# A nanobody against a Luteimonas DUF600 family protein, mutation by mutation

The surface covered by the nanobody on this DUF600 family protein from Luteimonas was built from two helical segments, a strand near the C-terminus and the neighboring loops. It mixed aromatic and aliphatic side chains with charged ones, many of them acidic.

Target sequence: MIPGQDTDLYQRIGEILASVMPARAQRISALATVGDDWSEVSFEFAGDDGKPAHFGFDQHPAQAAGDIGEALIELRKRMSADGSEPWSHCRFDMDRGGKFDLDFDYAPLDV

Starting nanobody: DVQLQASGGGSVQAGGSLRLSCVASQNIPFGVPMGWYRQVPGSQRERVALIILDVPFYAGSVEGRFTISRDNAKNSIYLQMNNLKPEDSAVYYCRAQPGRDYWGQGTQVTVSS

A model of the two together, with the target as the first chain:
Amino acid sequence: MIPGQDTDLYQRIGEILASVMPARAQRISALATVGDDWSEVSFEFAGDDGKPAHFGFDQHPAQAAGDIGEALIELRKRMSADGSEPWSHCRFDMDRGGKFDLDFDYAPLDV
Amino acid sequence: DVQLQASGGGSVQAGGSLRLSCVASQNIPFGVPMGWYRQVPGSQRERVALIILDVPFYAGSVEGRFTISRDNAKNSIYLQMNNLKPEDSAVYYCRAQPGRDYWGQGTQVTVSS
């Protein structure tokens, strides 16, 4: 795999999300706040009955959050490399089949 | 301010195709996410397609049928819509996110059975 291709970051994030998606969840979301060299990532998910799903004992959500955060710091850097204003928050949603969507928010980080 | 002008909507029978265009009034940097959204009256606006650093993302209901593309030299994005279905009927909007949301005027797509 050649580092620096944009699809690598999206594929990495998707693989990490799949590793922490609870067995009963129909969707998982990563919610991130990202700065120049730091990130905060949390997860949301729900089961098919609308109740919250739970991580399994063999899943590693803290490590997943860190790994996704590193990928997001790099994505943000690439997206702002041409002088574009950097985004501050993003939401990655992924379904059981591995298809995911992104959304970005450019509100100032105020830190 | 950036102005976005969407065009290319119209009426088509199910199974048909349309191509939407969105032209920006000034250069939009490559790193700015751009996308297409649609809205049926009485519903929230939903995202149809997004392009980020030349990588496209699609709503599940349109994947395999719609293609977003970007031409930076023309300050434009496009949405090629194939195999249209009646549920694709909506007002389609383009969006650019250069630190504030910019939305184009909508273009109506009507698909008859």
């Amino acid at each position: 795999m050649i580092p620096g291709q944009d699809t690598d970051l999206y594929q990495r994030i998707g693989e990490i999300l799949a590793s922490v998606m609870p067995a009963r969840a129909q969707r998982i979301s990563a919610l991130a706040t990202v700065g120049d060299d730091w990130s905060e990532v949390s997860f949301e998910f729900a089961g098919d009955d609308g109740k919250p799903a739970h991580f399994g004992f063999d899943q590693h959500p803290a490590q997943a959050a860190g790994d996704i955060g590193e990928a997001l710091i790099e994505l943000r850097k690439r997206m702002s490399a041409d002088g574009s204003e950097p985004w501050s928050h993003c939401r990655f949603d992924m379904d059981r089949g591995g298809k995911f969507d992104l959304d970005f928010d450019y509100a100032p980080l105020d830190v | 301010d950036v102005q976005l002008q969407a065009s290319g909507g119209g009426s088509v029978q199910a199974g048909g195709s349309l191509r939407l265009s969105c032209v920006a009034s000034q250069n939009i940097p490559f790193g700015v996410p751009m996308g297409w959204y649609r809205q049926v009256p009485g519903s929230q606006r939903e995202r149809v397609a997004l392009i980020i650093l030349d990588v496209p993302f699609y709503a599940g209901s349109v994947e395999g049928r719609f293609t977003i593309s970007r031409d930076n030299a023309k300050n434009s994005i496009y949405l090629q819509m194939n195999n249209l279905k009646p549920e694709d009927s909506a007002v389609y909007y383009c969006r650019a996110q250069p630190g504030r949301d910019y939305w184009g005027q909508g273009t109506q797509v009507t698909v008859s059975s």

All structures here were modeled, and the changes in binding estimated from them have not been tested experimentally. Residues are numbered sequentially along each chain, not by an antibody convention. Each mutant was made from the template, meaning the best design up to that point.

## A59Q

A59Q, in CDR2, was predicted to leave binding essentially unchanged. The starting nanobody could not be placed reliably on the target, so the alanine had no contacts to compare. In the mutant, the longer, polar glutamine only grazed the target's K99, probably too marginal a contact to matter. The starting design remained the template.

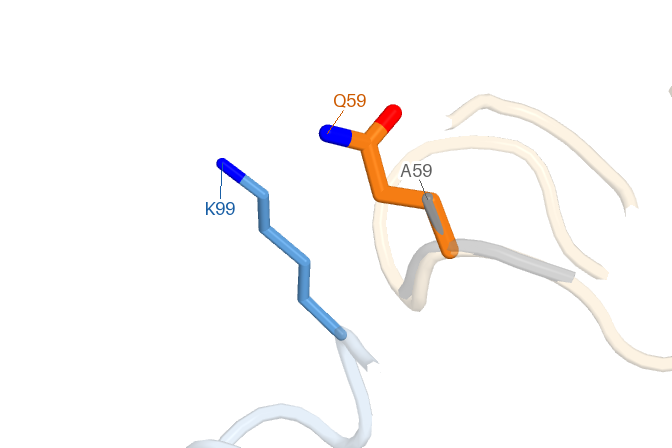
A59Q beside target K99, with the old binder laid onto the new pose, the old side chain in gray, the new one in orange and the target residue in blue. Only one of the repeated predictions is pictured each time, with dashes for its possible hydrogen bonds; some don't hold up in repeat predictions, and the text doesn't count them.

## F57D+Y58G

The CDR2 pair F57D+Y58G was predicted to diminish binding. Neither design had a dependable pose, so contacts could not explain the difference. Trading two aromatic rings for a carboxylate and a glycine removed much nonpolar surface and may have loosened the backbone. The pair was dropped.

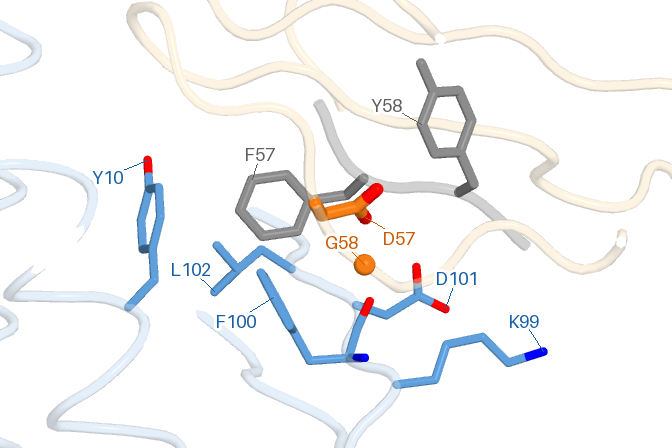
F57D+Y58G with target residues Y10, K99, F100, D101 and L102.

## Q97L

In CDR3, Q97L was predicted to boost binding. Where the glutamine version had no well-defined position on the target, the mutant docked with its leucine against the target's Y106, in the loop after the strand. A leucine can cover an aromatic ring without the cost of desolvating an amide, which plausibly accounted for the gain. This mutant became the template.

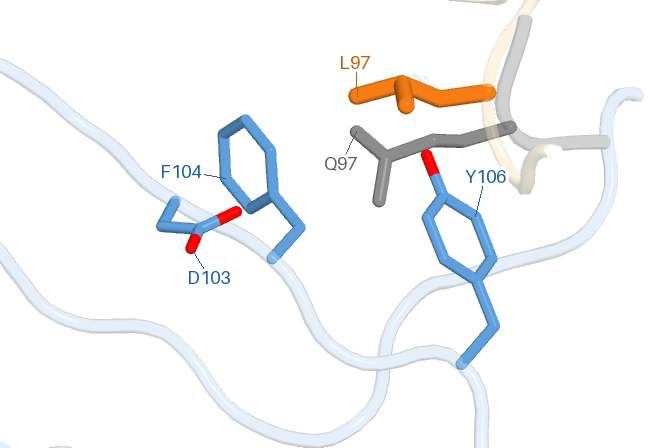
Q97L with target residues D103, F104 and Y106.

## L50S+L53F

Together, the CDR2 mutations L50S+L53F were predicted to diminish binding sharply. In the template, the nanobody's L50 just brushed target L102, while its L53 lay against target D6, R78 and M79. The mutant no longer docked convincingly. A rigid ring may have fitted poorly at 53, or serine at 50 may have deprived CDR2 of hydrophobic support; this mutant could not separate the two. Both leucines stayed.

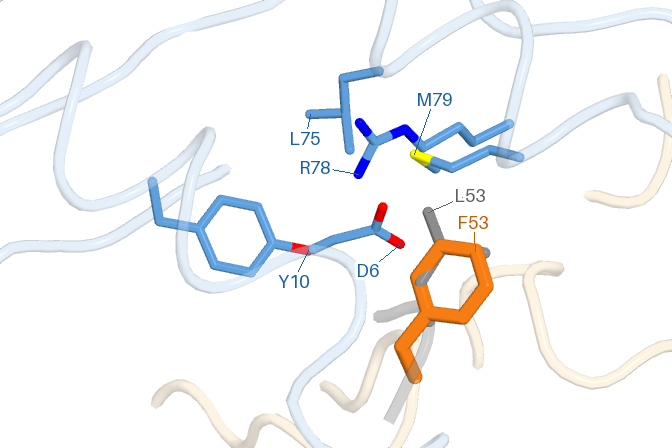
The L53F mutation among target residues D6, Y10, L75, R78 and M79.

## I52Y

I52Y, also in CDR2, greatly diminished predicted binding. The isoleucine had rested on the target's M79, L102 and F104, a hydrophobic patch where helix met strand. With tyrosine, no reliable complex emerged. I suspect the patch had no room for a long aromatic side chain with a polar tip. The template was unchanged.

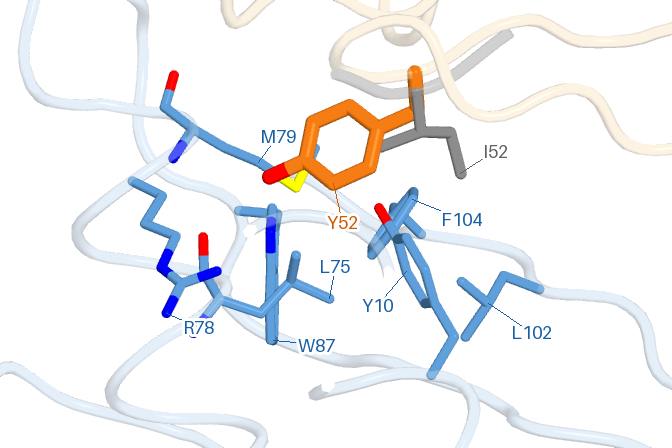
I52Y laid onto the template's pose, near target Y10, M79, W87, L102 and F104.

## V55I

Predicted binding held about level with V55I. Valine and isoleucine at this CDR2 position both leaned on Y10, in a helix of the target. The extra carbon reached no new partner, so the two branched side chains seemed to do the same job. The template kept its valine.

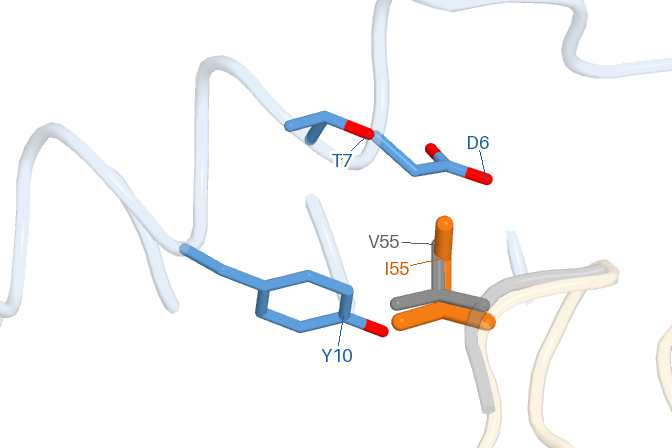
V55I beside target residues D6, T7 and Y10.

## G31P

The CDR1 mutation G31P was predicted to diminish binding severely. The glycine backbone had formed a hydrogen bond to D82, in a target loop, and the mutant had no trustworthy pose. Proline lacks an amide hydrogen and restricts the backbone, either of which could have disrupted that arrangement. It was not retained.

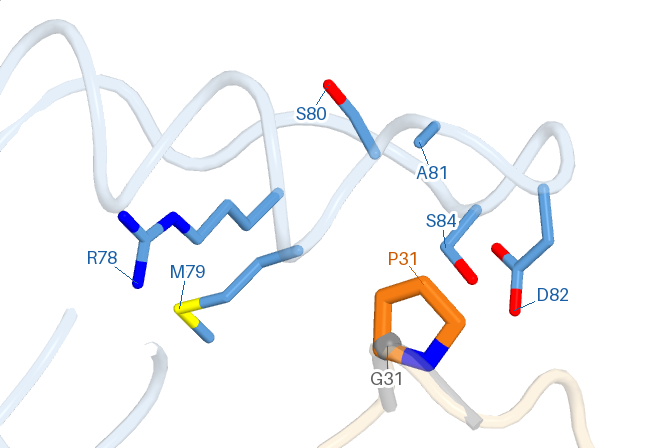
G31P superposed on the template's pose, with target R78, M79, D82 and S84.

## G31A

With G31A, predicted binding was also heavily diminished. Alanine preserved the backbone amide, yet the pose in which the glycine had bonded to target D82 could no longer be recovered with confidence. Proline's missing hydrogen was therefore unlikely to be the whole story. More probably, CDR1 needed a conformation or a closeness of approach that only glycine allowed, and glycine stayed.

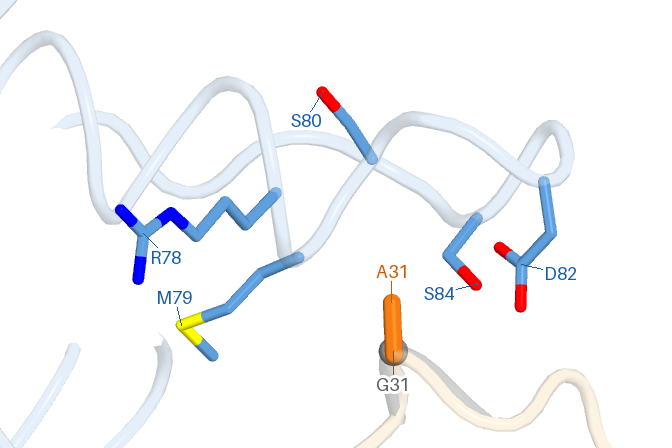
G31A laid onto the template's pose, near target R78, M79, S80, D82 and S84.

## P33W

P33W was predicted to diminish binding by a wide margin. This CDR1 proline had sat against the target's M79 and F104, sharing the hydrophobic patch with the nanobody's I52. The tryptophan mutant found no settled position and was discarded. As with I52Y, a large ring probably overfilled the space, and losing proline may also have relaxed the loop.

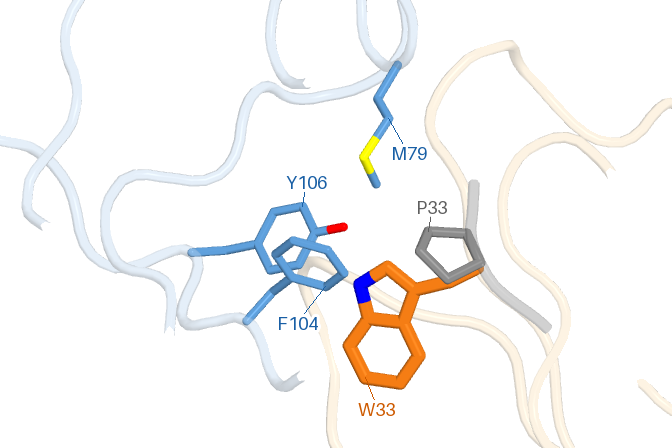
P33W placed on the template's pose, with target M79, F104 and Y106.

## L97Q+P98S

In CDR3, L97Q+P98S diminished predicted binding. Leucine and proline had both pressed against target Y106, and with two polar replacements the docking became uncertain. That agreed with the earlier gain from Q97L, which this mutant reversed, although the serine's own effect was not isolated. The template kept L97 and P98.

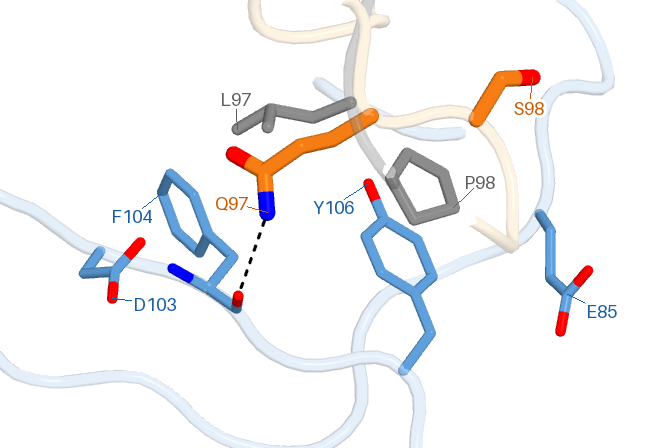
L97Q+P98S with target residues E85, D103, F104 and Y106.

## F57Y+Y58F

Exchanging the neighboring CDR2 aromatics, F57Y+Y58F, was predicted to diminish binding greatly. The nanobody's F57 had nestled among target Y10, F100 and L102, and its Y58 had made a backbone hydrogen bond to target K99. The mutant could not be placed with any certainty. Because a backbone bond does not directly need the tyrosine hydroxyl, I would suspect the new hydroxyl at 57, in largely nonpolar surroundings. Neither mutation was tried alone, however, and neither was kept.

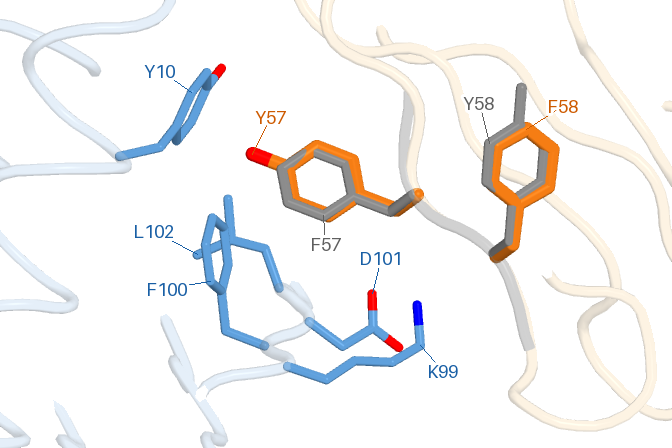
F57Y+Y58F laid onto the template's pose, with target Y10, K99, F100 and L102.

## L53M

Predicted binding was sharply diminished by L53M in CDR2. Leucine had fitted against the target's D6, R78 and M79, whereas methionine gave no convincing complex. The two are similar in size and both hydrophobic, so the site appeared to favor leucine's branched shape over a flexible, straight chain. Leucine remained.

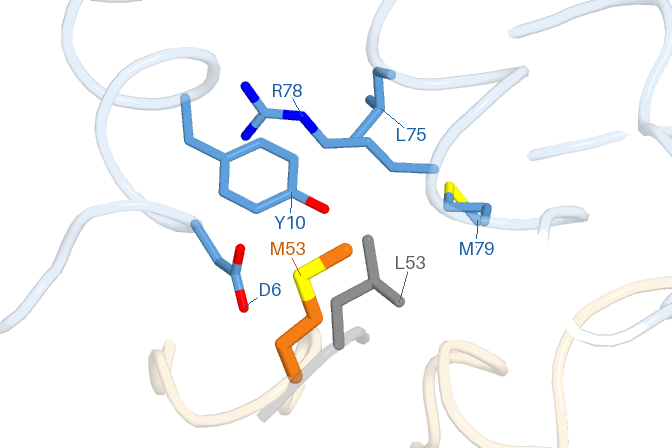
L53M among target residues D6, Y10, L75, R78 and M79.

## I52V

I52V was predicted to boost binding strongly. Shorter by one carbon, valine kept the contacts with target M79 and F104, gave up the one with L102, and gained a backbone hydrogen bond to target Y10. The smaller side chain may have let CDR2 settle more comfortably onto the patch. Together with I52Y, this suggested a tight space suited to a compact hydrophobic residue. I52V joined Q97L in the template.

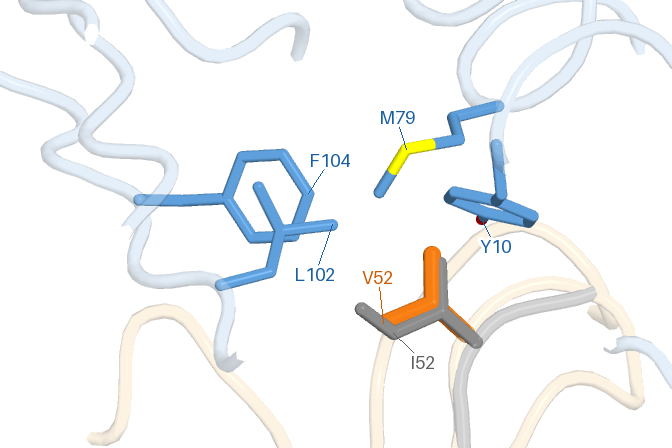
I52V with target residues Y10, M79, L102 and F104.

## L97E

The CDR3 mutation L97E was predicted to diminish binding. Glutamate still lay against target Y106, as leucine had, so the difference presumably came from the quality of that contact. A carboxylate is costly to desolvate and a poor partner for the face of a ring. Leucine, now favored over both glutamine and glutamate, was retained.

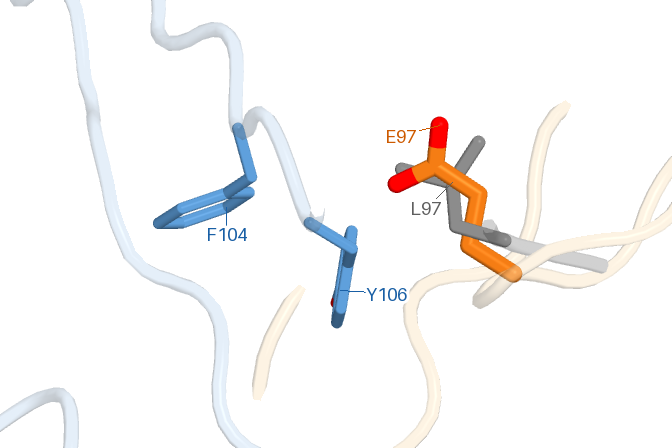
L97E beside target residues F104 and Y106.

## F30Y+V55F

Combining mutations in CDR1 and CDR2, F30Y+V55F gave a large predicted boost to binding. The tyrosine preserved the backbone hydrogen bond from position 30 to target D82 and added packing against target Q5. The phenylalanine at 55 stayed on target Y10 and also reached T7, which neither valine nor isoleucine had done. Both thus extended the interface over the target's N-terminal segment, a likely source of the gain, though the credit could not be divided.

There were apparent costs elsewhere. The nanobody's V52 lost its backbone bond to target Y10, its L53 lost contact with target R78, and its D54 came close to the like charge of target D6. These were evidently outweighed in the model, and both mutations entered the template.

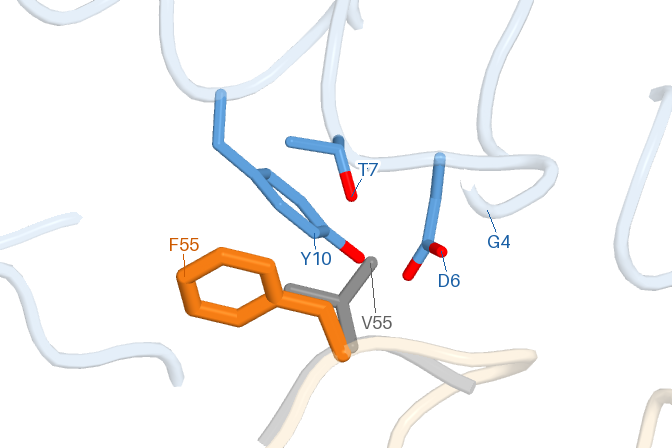
The V55F mutation with target residues G4, D6, T7 and Y10.

## Y30H

Y30H, in CDR1, was predicted to diminish binding. Histidine held the backbone bond to target D82, but its smaller ring no longer lay against Q5. Farther away, the nanobody's F55 came off target T7, and its framework E63 lost a salt bridge to target K99. The bond from nanobody V52 to target Y10 returned, and nanobody D54 no longer crowded the charge of target D6, but these did not compensate. Covering the N-terminal segment seemed to be part of what made the template better, and tyrosine stayed.

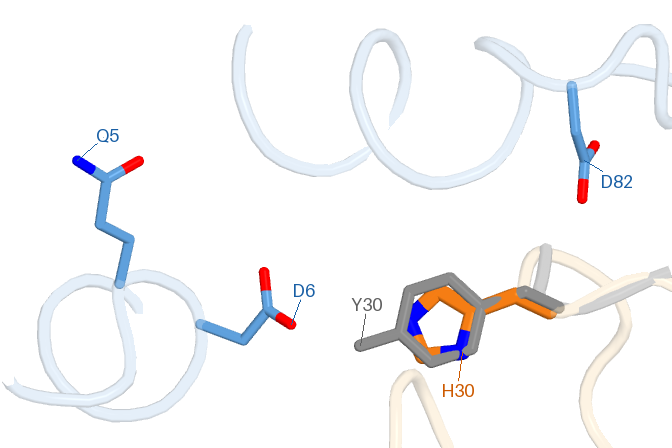
Y30H with target residues Q5, D6 and D82.

## L53A

Truncating a CDR2 side chain with L53A severely diminished predicted binding. In this template the leucine contacted target D6 and M79, and without it the nanobody had no dependable pose. Alanine was probably too short to fill that space. Taken with L53M, the result pointed to a need for both the volume and the shape of leucine, which was kept.

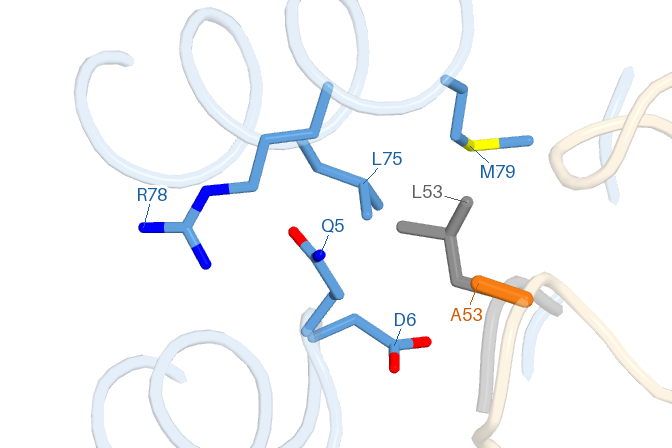
L53A superposed on the template's pose, with target Q5, D6, L75, R78 and M79.

## Y30L

Y30L was predicted to diminish binding greatly. Tyrosine's packing on target Q5 and its backbone bond to D82 both disappeared, leaving leucine with only a glancing contact to D82. Phenylalanine, tyrosine and histidine had all supported that bond, so a flat ring may have helped to position the CDR1 backbone. The bond from nanobody V52 to target Y10 again reappeared in a poorer mutant, suggesting that it was not decisive by itself. The template stood.

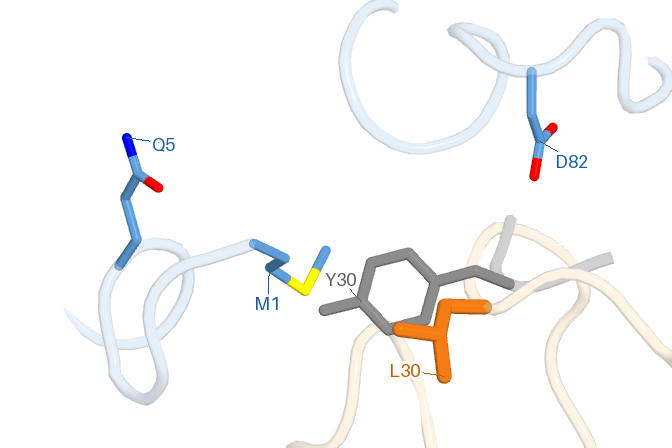
Y30L with target residues M1, Q5 and D82.

## V32Y+D54E

The pair V32Y+D54E diminished predicted binding. In CDR1, valine had only skimmed target S84, whereas tyrosine lay against S84 and E85 and hydrogen-bonded to the E85 backbone. In CDR2, aspartate had rested on target G4 and made a backbone hydrogen bond to D6, despite their like charges. The longer glutamate gave these up for faint contacts with target I2 and P3.

The nanobody's L53 also lost target D6, and its R100 lost a salt bridge to target E85. The losses seemed to outweigh the new contacts, though either mutation could have been responsible. Neither was carried forward.

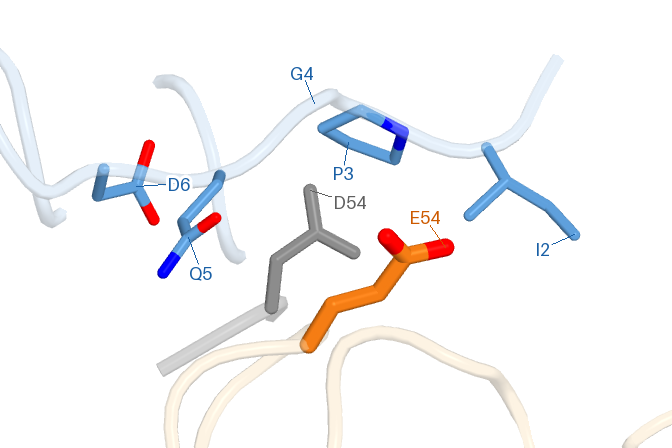
The D54E mutation beside target residues I2, P3, G4, Q5 and D6.

## The resulting design: F30Y+I52V+V55F+Q97L

The best design overall carried F30Y+I52V+V55F+Q97L. It was predicted to bind far better than the starting nanobody, and its interface was modeled with confidence.

Final sequence: DVQLQASGGGSVQAGGSLRLSCVASQNIPYGVPMGWYRQVPGSQRERVALIVLDFPFYAGSVEGRFTISRDNAKNSIYLQMNNLKPEDSAVYYCRALPGRDYWGQGTQVTVSS

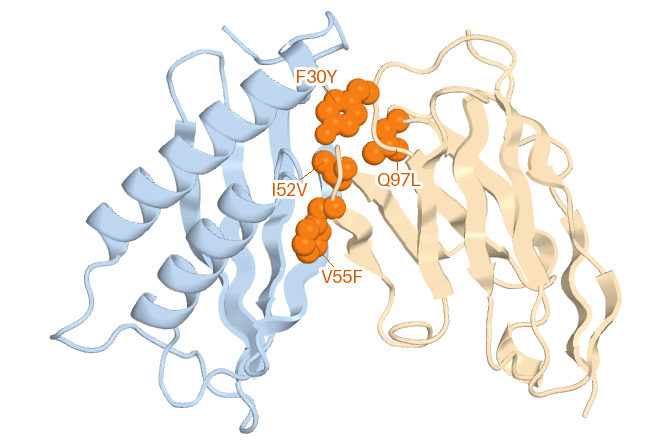
The whole final complex, with the target in pale blue, the nanobody in pale orange and the side chains that differ from the start as orange spheres.

## What this target wanted from a binder

The predictions favored a closely fitted hydrophobic center. Compact side chains, the nanobody's P33 and V52, covered target M79 and F104, while a leucine at 53 lay against target D6 and M79. The nanobody's F57 spanned the target's Y10 and its strand from F100 to L102.

Larger rings were accommodated toward the target's N-terminus, where the nanobody's Y30 and F55, favored as a pair, reached target Q5, T7 and Y10. In CDR3, nonpolar L97 and P98 suited target Y106. In CDR1, an aromatic residue at 30 followed by glycine at 31 supported backbone hydrogen bonds to target D82.

Polar contacts completed the modeled interface. The backbones of the nanobody's D54 and Y58 bonded to target D6 and K99, respectively. Salt bridges ran from framework R47 to target D101 and D103, from framework E63 to target K99, and from CDR3 R100 to target E85. Those salt-bridging residues were never mutated, so their worth remained untested.

The predictions argued against bulky rings at nanobody positions 33 and 52, replacing G31 or L53, histidine or leucine at 30, and polar residues at 97. They also disfavored removing or swapping the aromatic pair at 57 and 58. On this surface they favored small, well-matched side chains over the central hydrophobic patch, with added bulk directed toward the target's N-terminal segment.